# Mutating a nanobody against a PAS domain-containing protein

The target was a PAS domain-containing protein from Fusobacteriaceae.

Target sequence: METGFLDKNMLDFIKNILDIDLSKDLIFIKNNNFEYSYVNSVFCDMFNLKIEDVIGKKDKDIFKDKMAILTCQKSDIKAYDLNYLIHEEEIFSKKFRVLKVKINLGNKRDGLLCFAKLDKDNTI

Starting nanobody, numbered sequentially along the chain: QVQLVESGGGLVQAGGSLRLSCAASGSIFIIAIAGWYRQAPGKQREVVATSISGVGTYYADSVKGRFTISRDNDKNTVDLQMNNLKPEDTADYYCRAVITRGHTLLGTYWGQGTQVTVSS

Structure prediction before any mutation:
């Protein structure tokens, strides 16, 4: 398969994702309706959520910050259109470097696999 | 239970070629992100090539133009074609991948490794 060339910033982020720190990094999957189908424990702990209140829900059902919800929705749509997106997001005054990757979820369904690394230089 | 299995290593003369393959067990597992790593004796493990499903690839400078990572969606494998091999490519080669099953992240896994030896 011939695909595009990844730049150095993408490489550095992919290296970090393949060496994921499961105690610090957010990991989640959204289905093609942008409903959460998977979240790791770090996600739940950081946002003070129970997993049963997240699975099957959209960002608007979980978060109250309308600007953050809109930003996440726009980036989710962009990641679907481009097959991946690397960008920075700020949620609850915390800055993340985020990778969103369109993946095959089986049975011809697509979804987004998302990794978010907290950027310590921008938290206080 | 997910298992990554590498194959294709061996002994080859300098200038030769090898094709490594990495497979996830079972057809229901998806390799979303994969990388090939290598570790030479006395050196740290380094990334050689990275593939993101349906997006793109990356290569370390030392292998650009000689190595090609590719996917086979029918076999659910990620292969590394290594051409014009040099003695400094001698290493244990490892596949690492982020694996999903449907809507579930199963985790990040290492293969057991396959030895590549390039003789002069």

All structures and effects on binding were computed predictions, not measurements.

## Threonine 50 to tyrosine

Changing the nanobody's threonine 50 to tyrosine weakened predicted binding relative to the baseline, the best design so far, which at this stage was the starting sequence. In CDR2, Thr50 had just grazed Leu18 on a target helix. The mutant could not be placed reliably on the target, perhaps because the ring needed more room than the site offered.

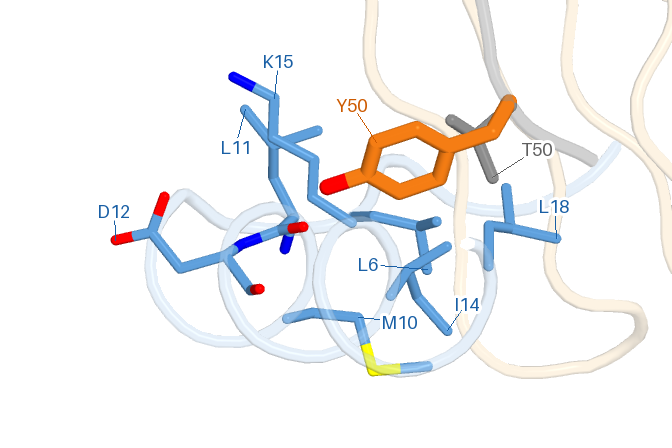
Threonine 50 (gray) to tyrosine (orange), overlaid on the baseline pose, with target residues including Ile14 and Leu18 in blue. Each close-up shows one of several predicted models, with close polar atoms joined by dashes; the text goes by what most predictions agree on, which may be fewer bonds.

## Leucine 105 to isoleucine

Mutating leucine 105 to isoleucine gave a poorer predicted binder. This CDR3 leucine had rested against target Ile27 and Tyr38, and the mutant had no dependable binding pose. Isoleucine is similarly hydrophobic but branches closer to the backbone, so shape probably mattered.

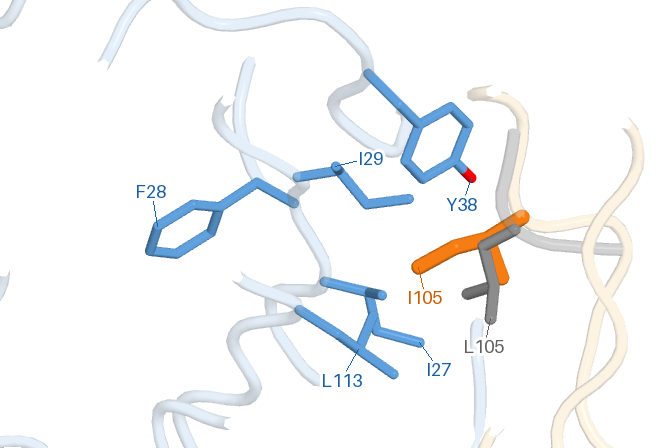
Leucine 105 to isoleucine, beside target Ile27, Ile29 and Tyr38.

## Glycine 102 to valine

With glycine 102 changed to valine, predicted binding was weaker. The CDR3 glycine had only brushed the target's Leu105, and the mutant's placement was uncertain. Glycine permits backbone angles that valine disfavors, which the loop may have needed.

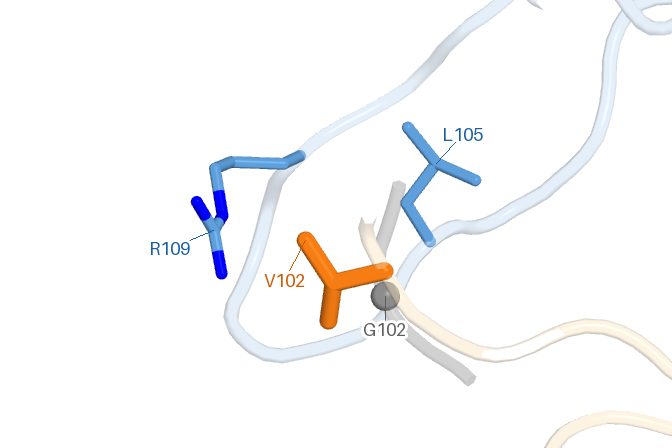
Glycine 102 to valine, near target Leu105 and Arg109.

## Glycine 35 to tyrosine, serine 53 to alanine and tyrosine 58 to arginine

Together, glycine 35 to tyrosine, serine 53 to alanine and tyrosine 58 to arginine made a poorer predicted binder. Gly35 in CDR1 had made no consistent contact, while in CDR2 Ser53 had skimmed target Lys102 and Tyr58 had leaned on target Leu11. No reliable complex emerged. Placing a charge beside a hydrophobic leucine may have contributed, but the three effects could not be separated.

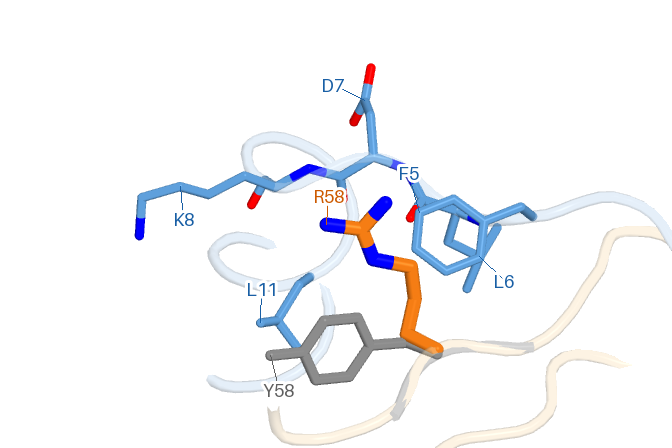
Tyrosine 58 to arginine, overlaid on the baseline pose near target Leu6, Lys8 and Leu11.

## Serine 53 to arginine, tyrosine 58 to leucine and arginine 96 to lysine

The mutant combining serine 53 to arginine, tyrosine 58 to leucine and arginine 96 to lysine was also predicted to bind more weakly. Arg96 in CDR3 had lain against target Leu18, hydrogen-bonded to its backbone and formed a salt bridge with target Asp19. Lysine kept the charge but lacked arginine's flat, branched hydrogen-bonding group. Position 53 also gained bulk and position 58 lost its ring, so the uncertain pose had several possible causes.

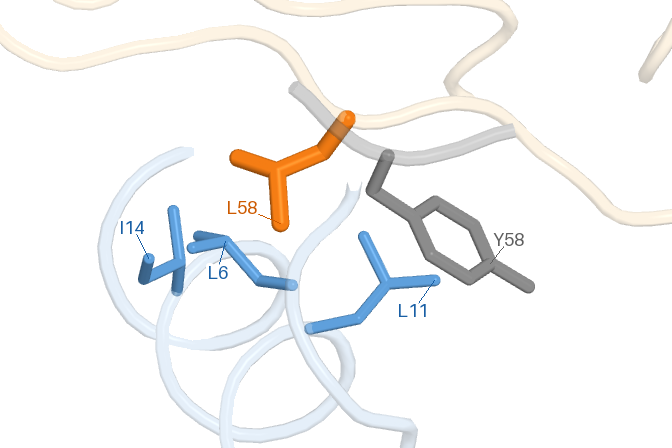
Tyrosine 58 to leucine, beside target Leu6, Leu11 and Ile14.

## Arginine 96 to methionine

On its own, arginine 96 to methionine weakened predicted binding. Methionine could supply neither the hydrogen bond to target Leu18 nor the salt bridge to Asp19, and no trustworthy pose was found. The starting arrangement seemed to rely on these polar links.

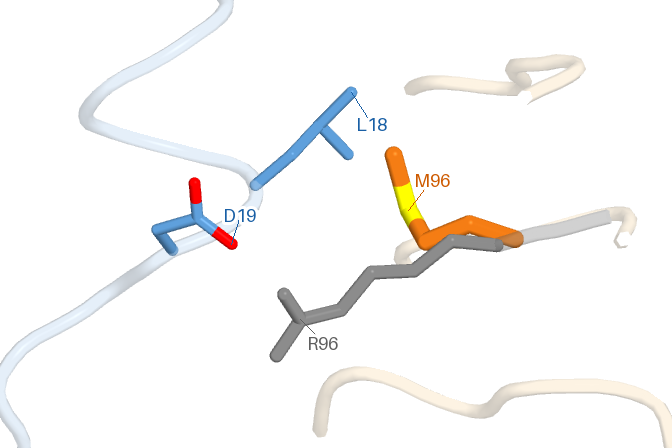
Arginine 96 to methionine, overlaid on the baseline pose beside target Leu18 and Asp19.

## Isoleucine 30 to arginine, alanine 32 to glycine and leucine 105 to isoleucine

Combining isoleucine 30 to arginine, alanine 32 to glycine and leucine 105 to isoleucine produced a poorer predicted binder. In CDR1, Ile30 had lightly touched target Asn104, and Ala32 target Ile103 and Leu113. The mutant's position was unresolved, as it had been with Ile105 alone, so little could be learned about the CDR1 mutations.

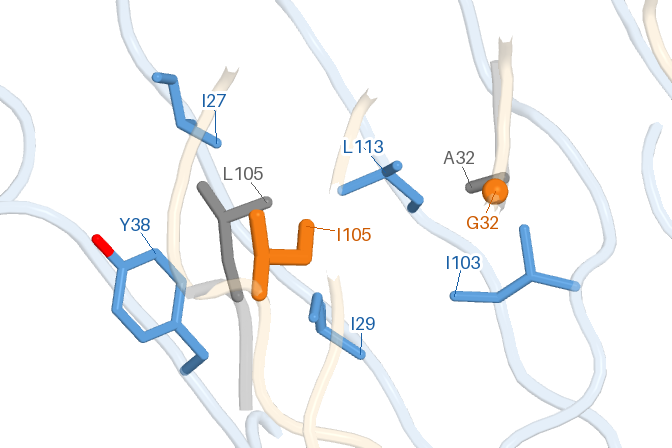
Leucine 105 to isoleucine and alanine 32 to glycine, overlaid on the baseline pose near target Ile27, Tyr38 and Ile103.

## Glycine 102 to isoleucine

Predicted binding was weaker for glycine 102 to isoleucine. Like valine, isoleucine left no convincing pose. Both branch at the beta carbon, suggesting that the loop tolerated such bulk poorly beside the target's Leu105.

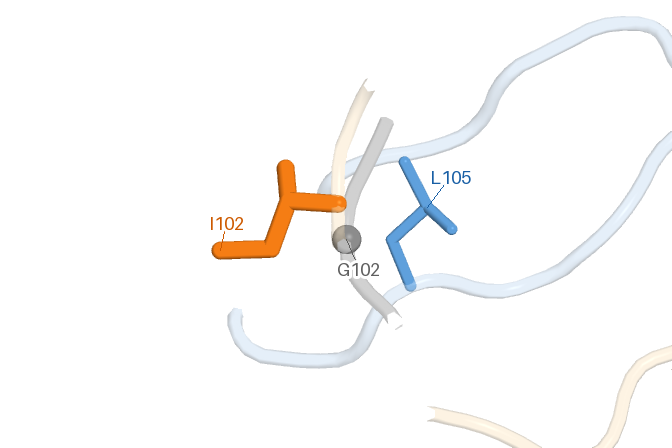
Glycine 102 to isoleucine, next to target Leu105.

## Valine 55 to threonine, glycine 56 to asparagine and arginine 96 to tryptophan

Valine 55 to threonine, glycine 56 to asparagine and arginine 96 to tryptophan together made predicted binding much stronger, and this mutant became the baseline. The nanobody shifted on the target. In CDR2, Thr55 gave up valine's contacts with target Asn83 and Tyr84, while Asn56 reached Tyr84 where glycine had made no lasting contact.

Trp96 spread across Ile14, Ile17 and Leu18, a hydrophobic face of the target helix well suited to a broad ring. Framework Arg45 took over the salt bridge to Asp19 and also met Leu18, which may explain why Arg96 was now dispensable. Nanobody Val47 gained contact with target Ile14, while Ile52 left that residue and Ile33 left target Leu18. No single mutation could be credited with the improvement.

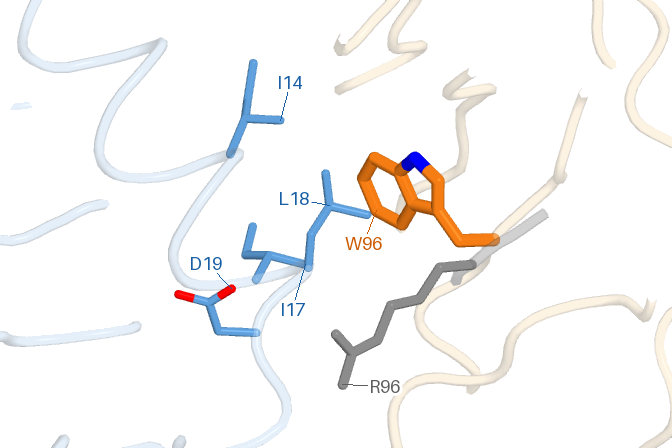
Arginine 96 to tryptophan, with target Ile14, Ile17, Leu18 and Asp19.

## Tyrosine 59 to phenylalanine

Against the new baseline, tyrosine 59 to phenylalanine was a poorer predicted binder. The CDR2 tyrosine had grazed target Leu6, whereas phenylalanine, lacking the hydroxyl, settled against target Thr3. Nanobody Tyr58 gained contact with target Met10, but Ile52 lost target Tyr84. A small rearrangement of the loop may have cost more than it added.

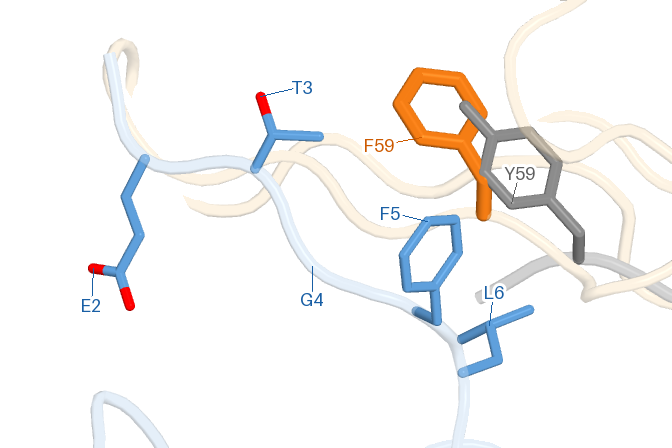
Tyrosine 59 to phenylalanine, beside target Glu2 through Leu6.

## Isoleucine 52 to leucine

Changing isoleucine 52 to leucine weakened predicted binding. Isoleucine had nestled against target Tyr84 and Val101, but leucine only skimmed Met10, Asn83 and Val101. Although nanobody Tyr58 picked up target Met10, hydrogen bonds from Ser53 to the target Lys102 backbone and from Thr57 to target Thr3 disappeared. CDR2 appeared to sit more loosely in this mutant.

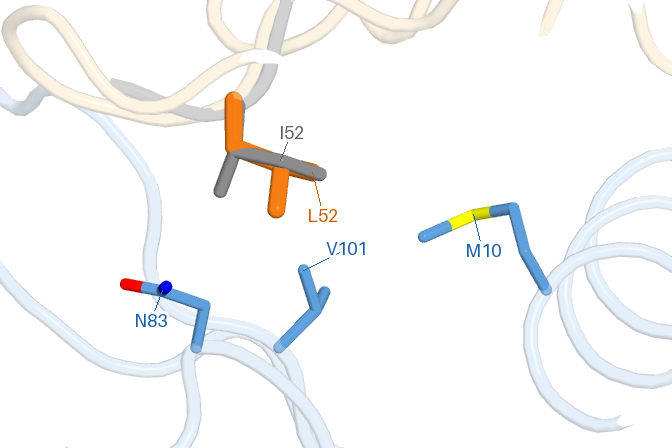
Isoleucine 52 to leucine, with the baseline nanobody overlaid on the mutant pose near target Met10, Asn83 and Val101.

## Phenylalanine 29 to isoleucine

Phenylalanine 29 to isoleucine yielded a better predicted binder and was carried forward as the baseline. Neither side chain at this CDR1 position touched the target consistently, and nanobody Thr57 lost its hydrogen bond to target Thr3. The contacts did not explain the gain.

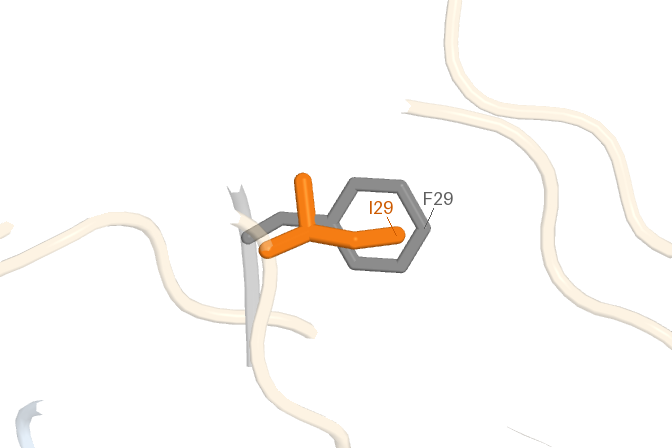
Phenylalanine 29 to isoleucine, with no target residue close enough to be drawn.

## Threonine 57 to arginine

Predicted binding became weaker with threonine 57 to arginine. Thr57 in CDR2 had formed a main-chain hydrogen bond with Gly4 in the target's N-terminal strand, but arginine kept no stable contact. Threonine favors extended backbones and may have supported that pairing. New CDR3 contacts, from His103 to target Ser37 and Leu105 to target Ile27, evidently did not compensate.

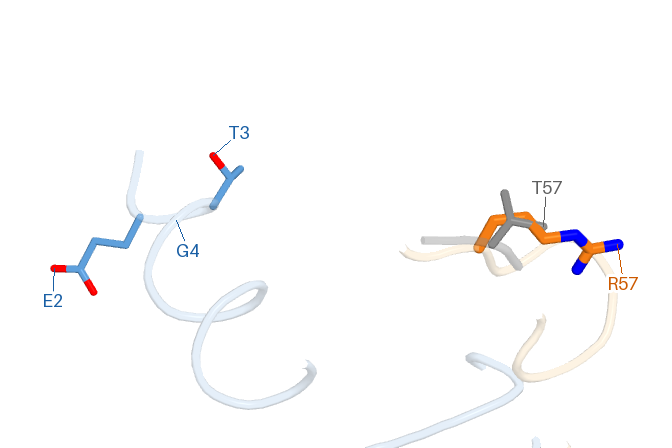
Threonine 57 to arginine, beside target Glu2, Thr3 and Gly4.

## Threonine 55 to glycine

The threonine 55 to glycine mutant was a poorer predicted binder. A faint contact with target Glu2 vanished, as did Ser53's hydrogen bond to the target Asn83 backbone and Trp96's contact with target Ile17. Nanobody Gly54 bonded to Asn83 instead, while Val98 and Leu105 met target Phe115 and Ile27, respectively. Glycine's flexibility may have unsettled CDR2.

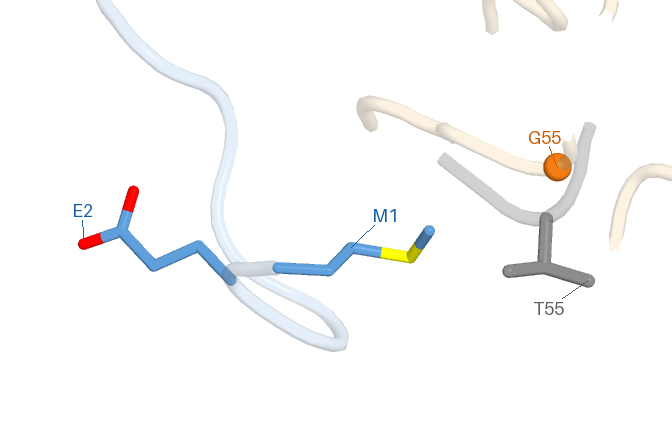
Threonine 55 to glycine, near target Met1 and Glu2.

## Leucine 105 to valine

Shortening leucine 105 to valine made predicted binding much weaker. Valine kept the contact with target Tyr38 and added Ile29. Elsewhere, nanobody Tyr58 gained target Met10 and Ile30 lost target Asn104. These changes hardly accounted for so large a drop, though valine and isoleucine together suggested that beta branching suited this position poorly.

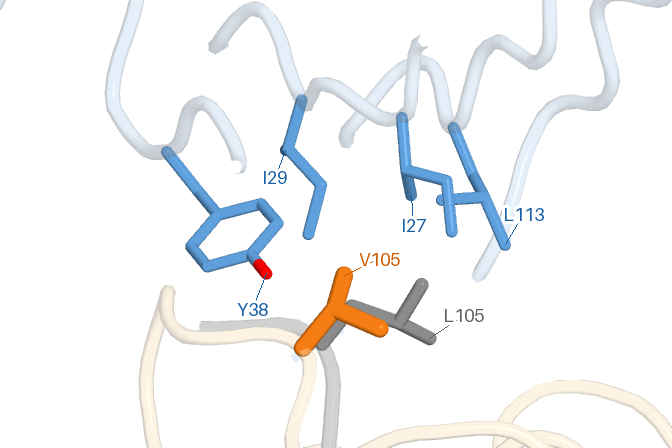
Leucine 105 to valine, with target Ile27, Ile29, Tyr38 and Leu113.

## Alanine 32 to glycine, asparagine 56 to methionine and threonine 57 to serine

A far poorer predicted binder resulted from alanine 32 to glycine, asparagine 56 to methionine and threonine 57 to serine. Ala32 had sat against target Ile103, Asn56 had touched Tyr84 and hydrogen-bonded to Glu2, and Thr57 had paired with Gly4. The mutant could not be positioned with confidence. It lacked alanine's methyl group, asparagine's amide and threonine's branch, any of which may have mattered.

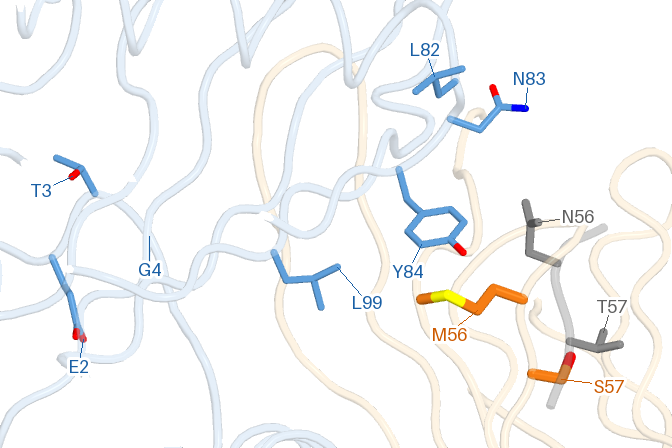
Asparagine 56 to methionine and threonine 57 to serine, near target Glu2, Gly4 and Tyr84.

## Isoleucine 52 to leucine, with Ile29 present

Introduced into the baseline carrying Ile29, isoleucine 52 to leucine made predicted binding much stronger, and the mutation was kept. This time leucine matched isoleucine's contacts with target Met10, Tyr84 and Val101. Nanobody Ile33 gained target Leu113, and Tyr58 both met target Gly4 and hydrogen-bonded to Tyr84, so the benefit seemed to come through other residues. The earlier Leu52 mutant differed only at position 29. The prediction thus depended on sequence background, although the contacts did not reveal why.

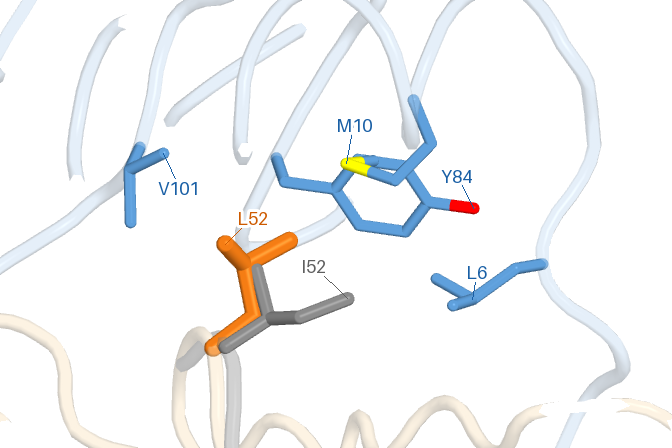
Isoleucine 52 to leucine, among target Leu6, Met10, Tyr84 and Val101.

## What the predictions favored

The best design carried Ile29, Leu52, Thr55, Asn56 and Trp96. It was a far better predicted binder than the starting nanobody, with a confidently modelled interface.

Final sequence: QVQLVESGGGLVQAGGSLRLSCAASGSIIIIAIAGWYRQAPGKQREVVATSLSGTNTYYADSVKGRFTISRDNDKNTVDLQMNNLKPEDTADYYCWAVITRGHTLLGTYWGQGTQVTVSS

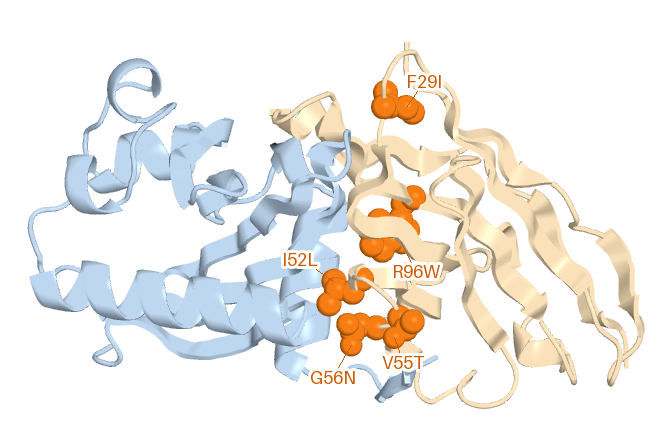
The final complex, with the target pale blue, the nanobody pale orange and side chains differing from the start as orange spheres.

The predictions favored hydrophobic cover for the target helix bearing Ile14, Ile17 and Leu18. Nanobody Trp96, Tyr37, Val47 and Trp110 helped provide it, while positively charged Arg45 paired with neighboring Asp19. Aliphatic Ile33 and Leu52 covered a patch spanning target Met10, Tyr84, Val101, Leu113 and Phe115, although leucine was preferred at 52 only with Ile29 present.

The target's N-terminal segment called for backbone pairing. Nanobody Thr55, Thr57 and Tyr59 supplied it along Glu2, Gly4 and Leu6. Between them, Tyr58 offered a ring for packing and a hydrogen bond to target Tyr84, and small, polar Ser53 bonded to the target backbone at Asn83 and Lys102. In CDR3, His103 held target Ser37, and leucine was preferred at 105, against target Tyr38.

The predictions argued against valine or isoleucine at nanobody positions 102 and 105, tyrosine at 50, glycine at 55, arginine at 57 and phenylalanine at 59. They also disfavored removing the partner of target Asp19 unless another positive side chain took its place.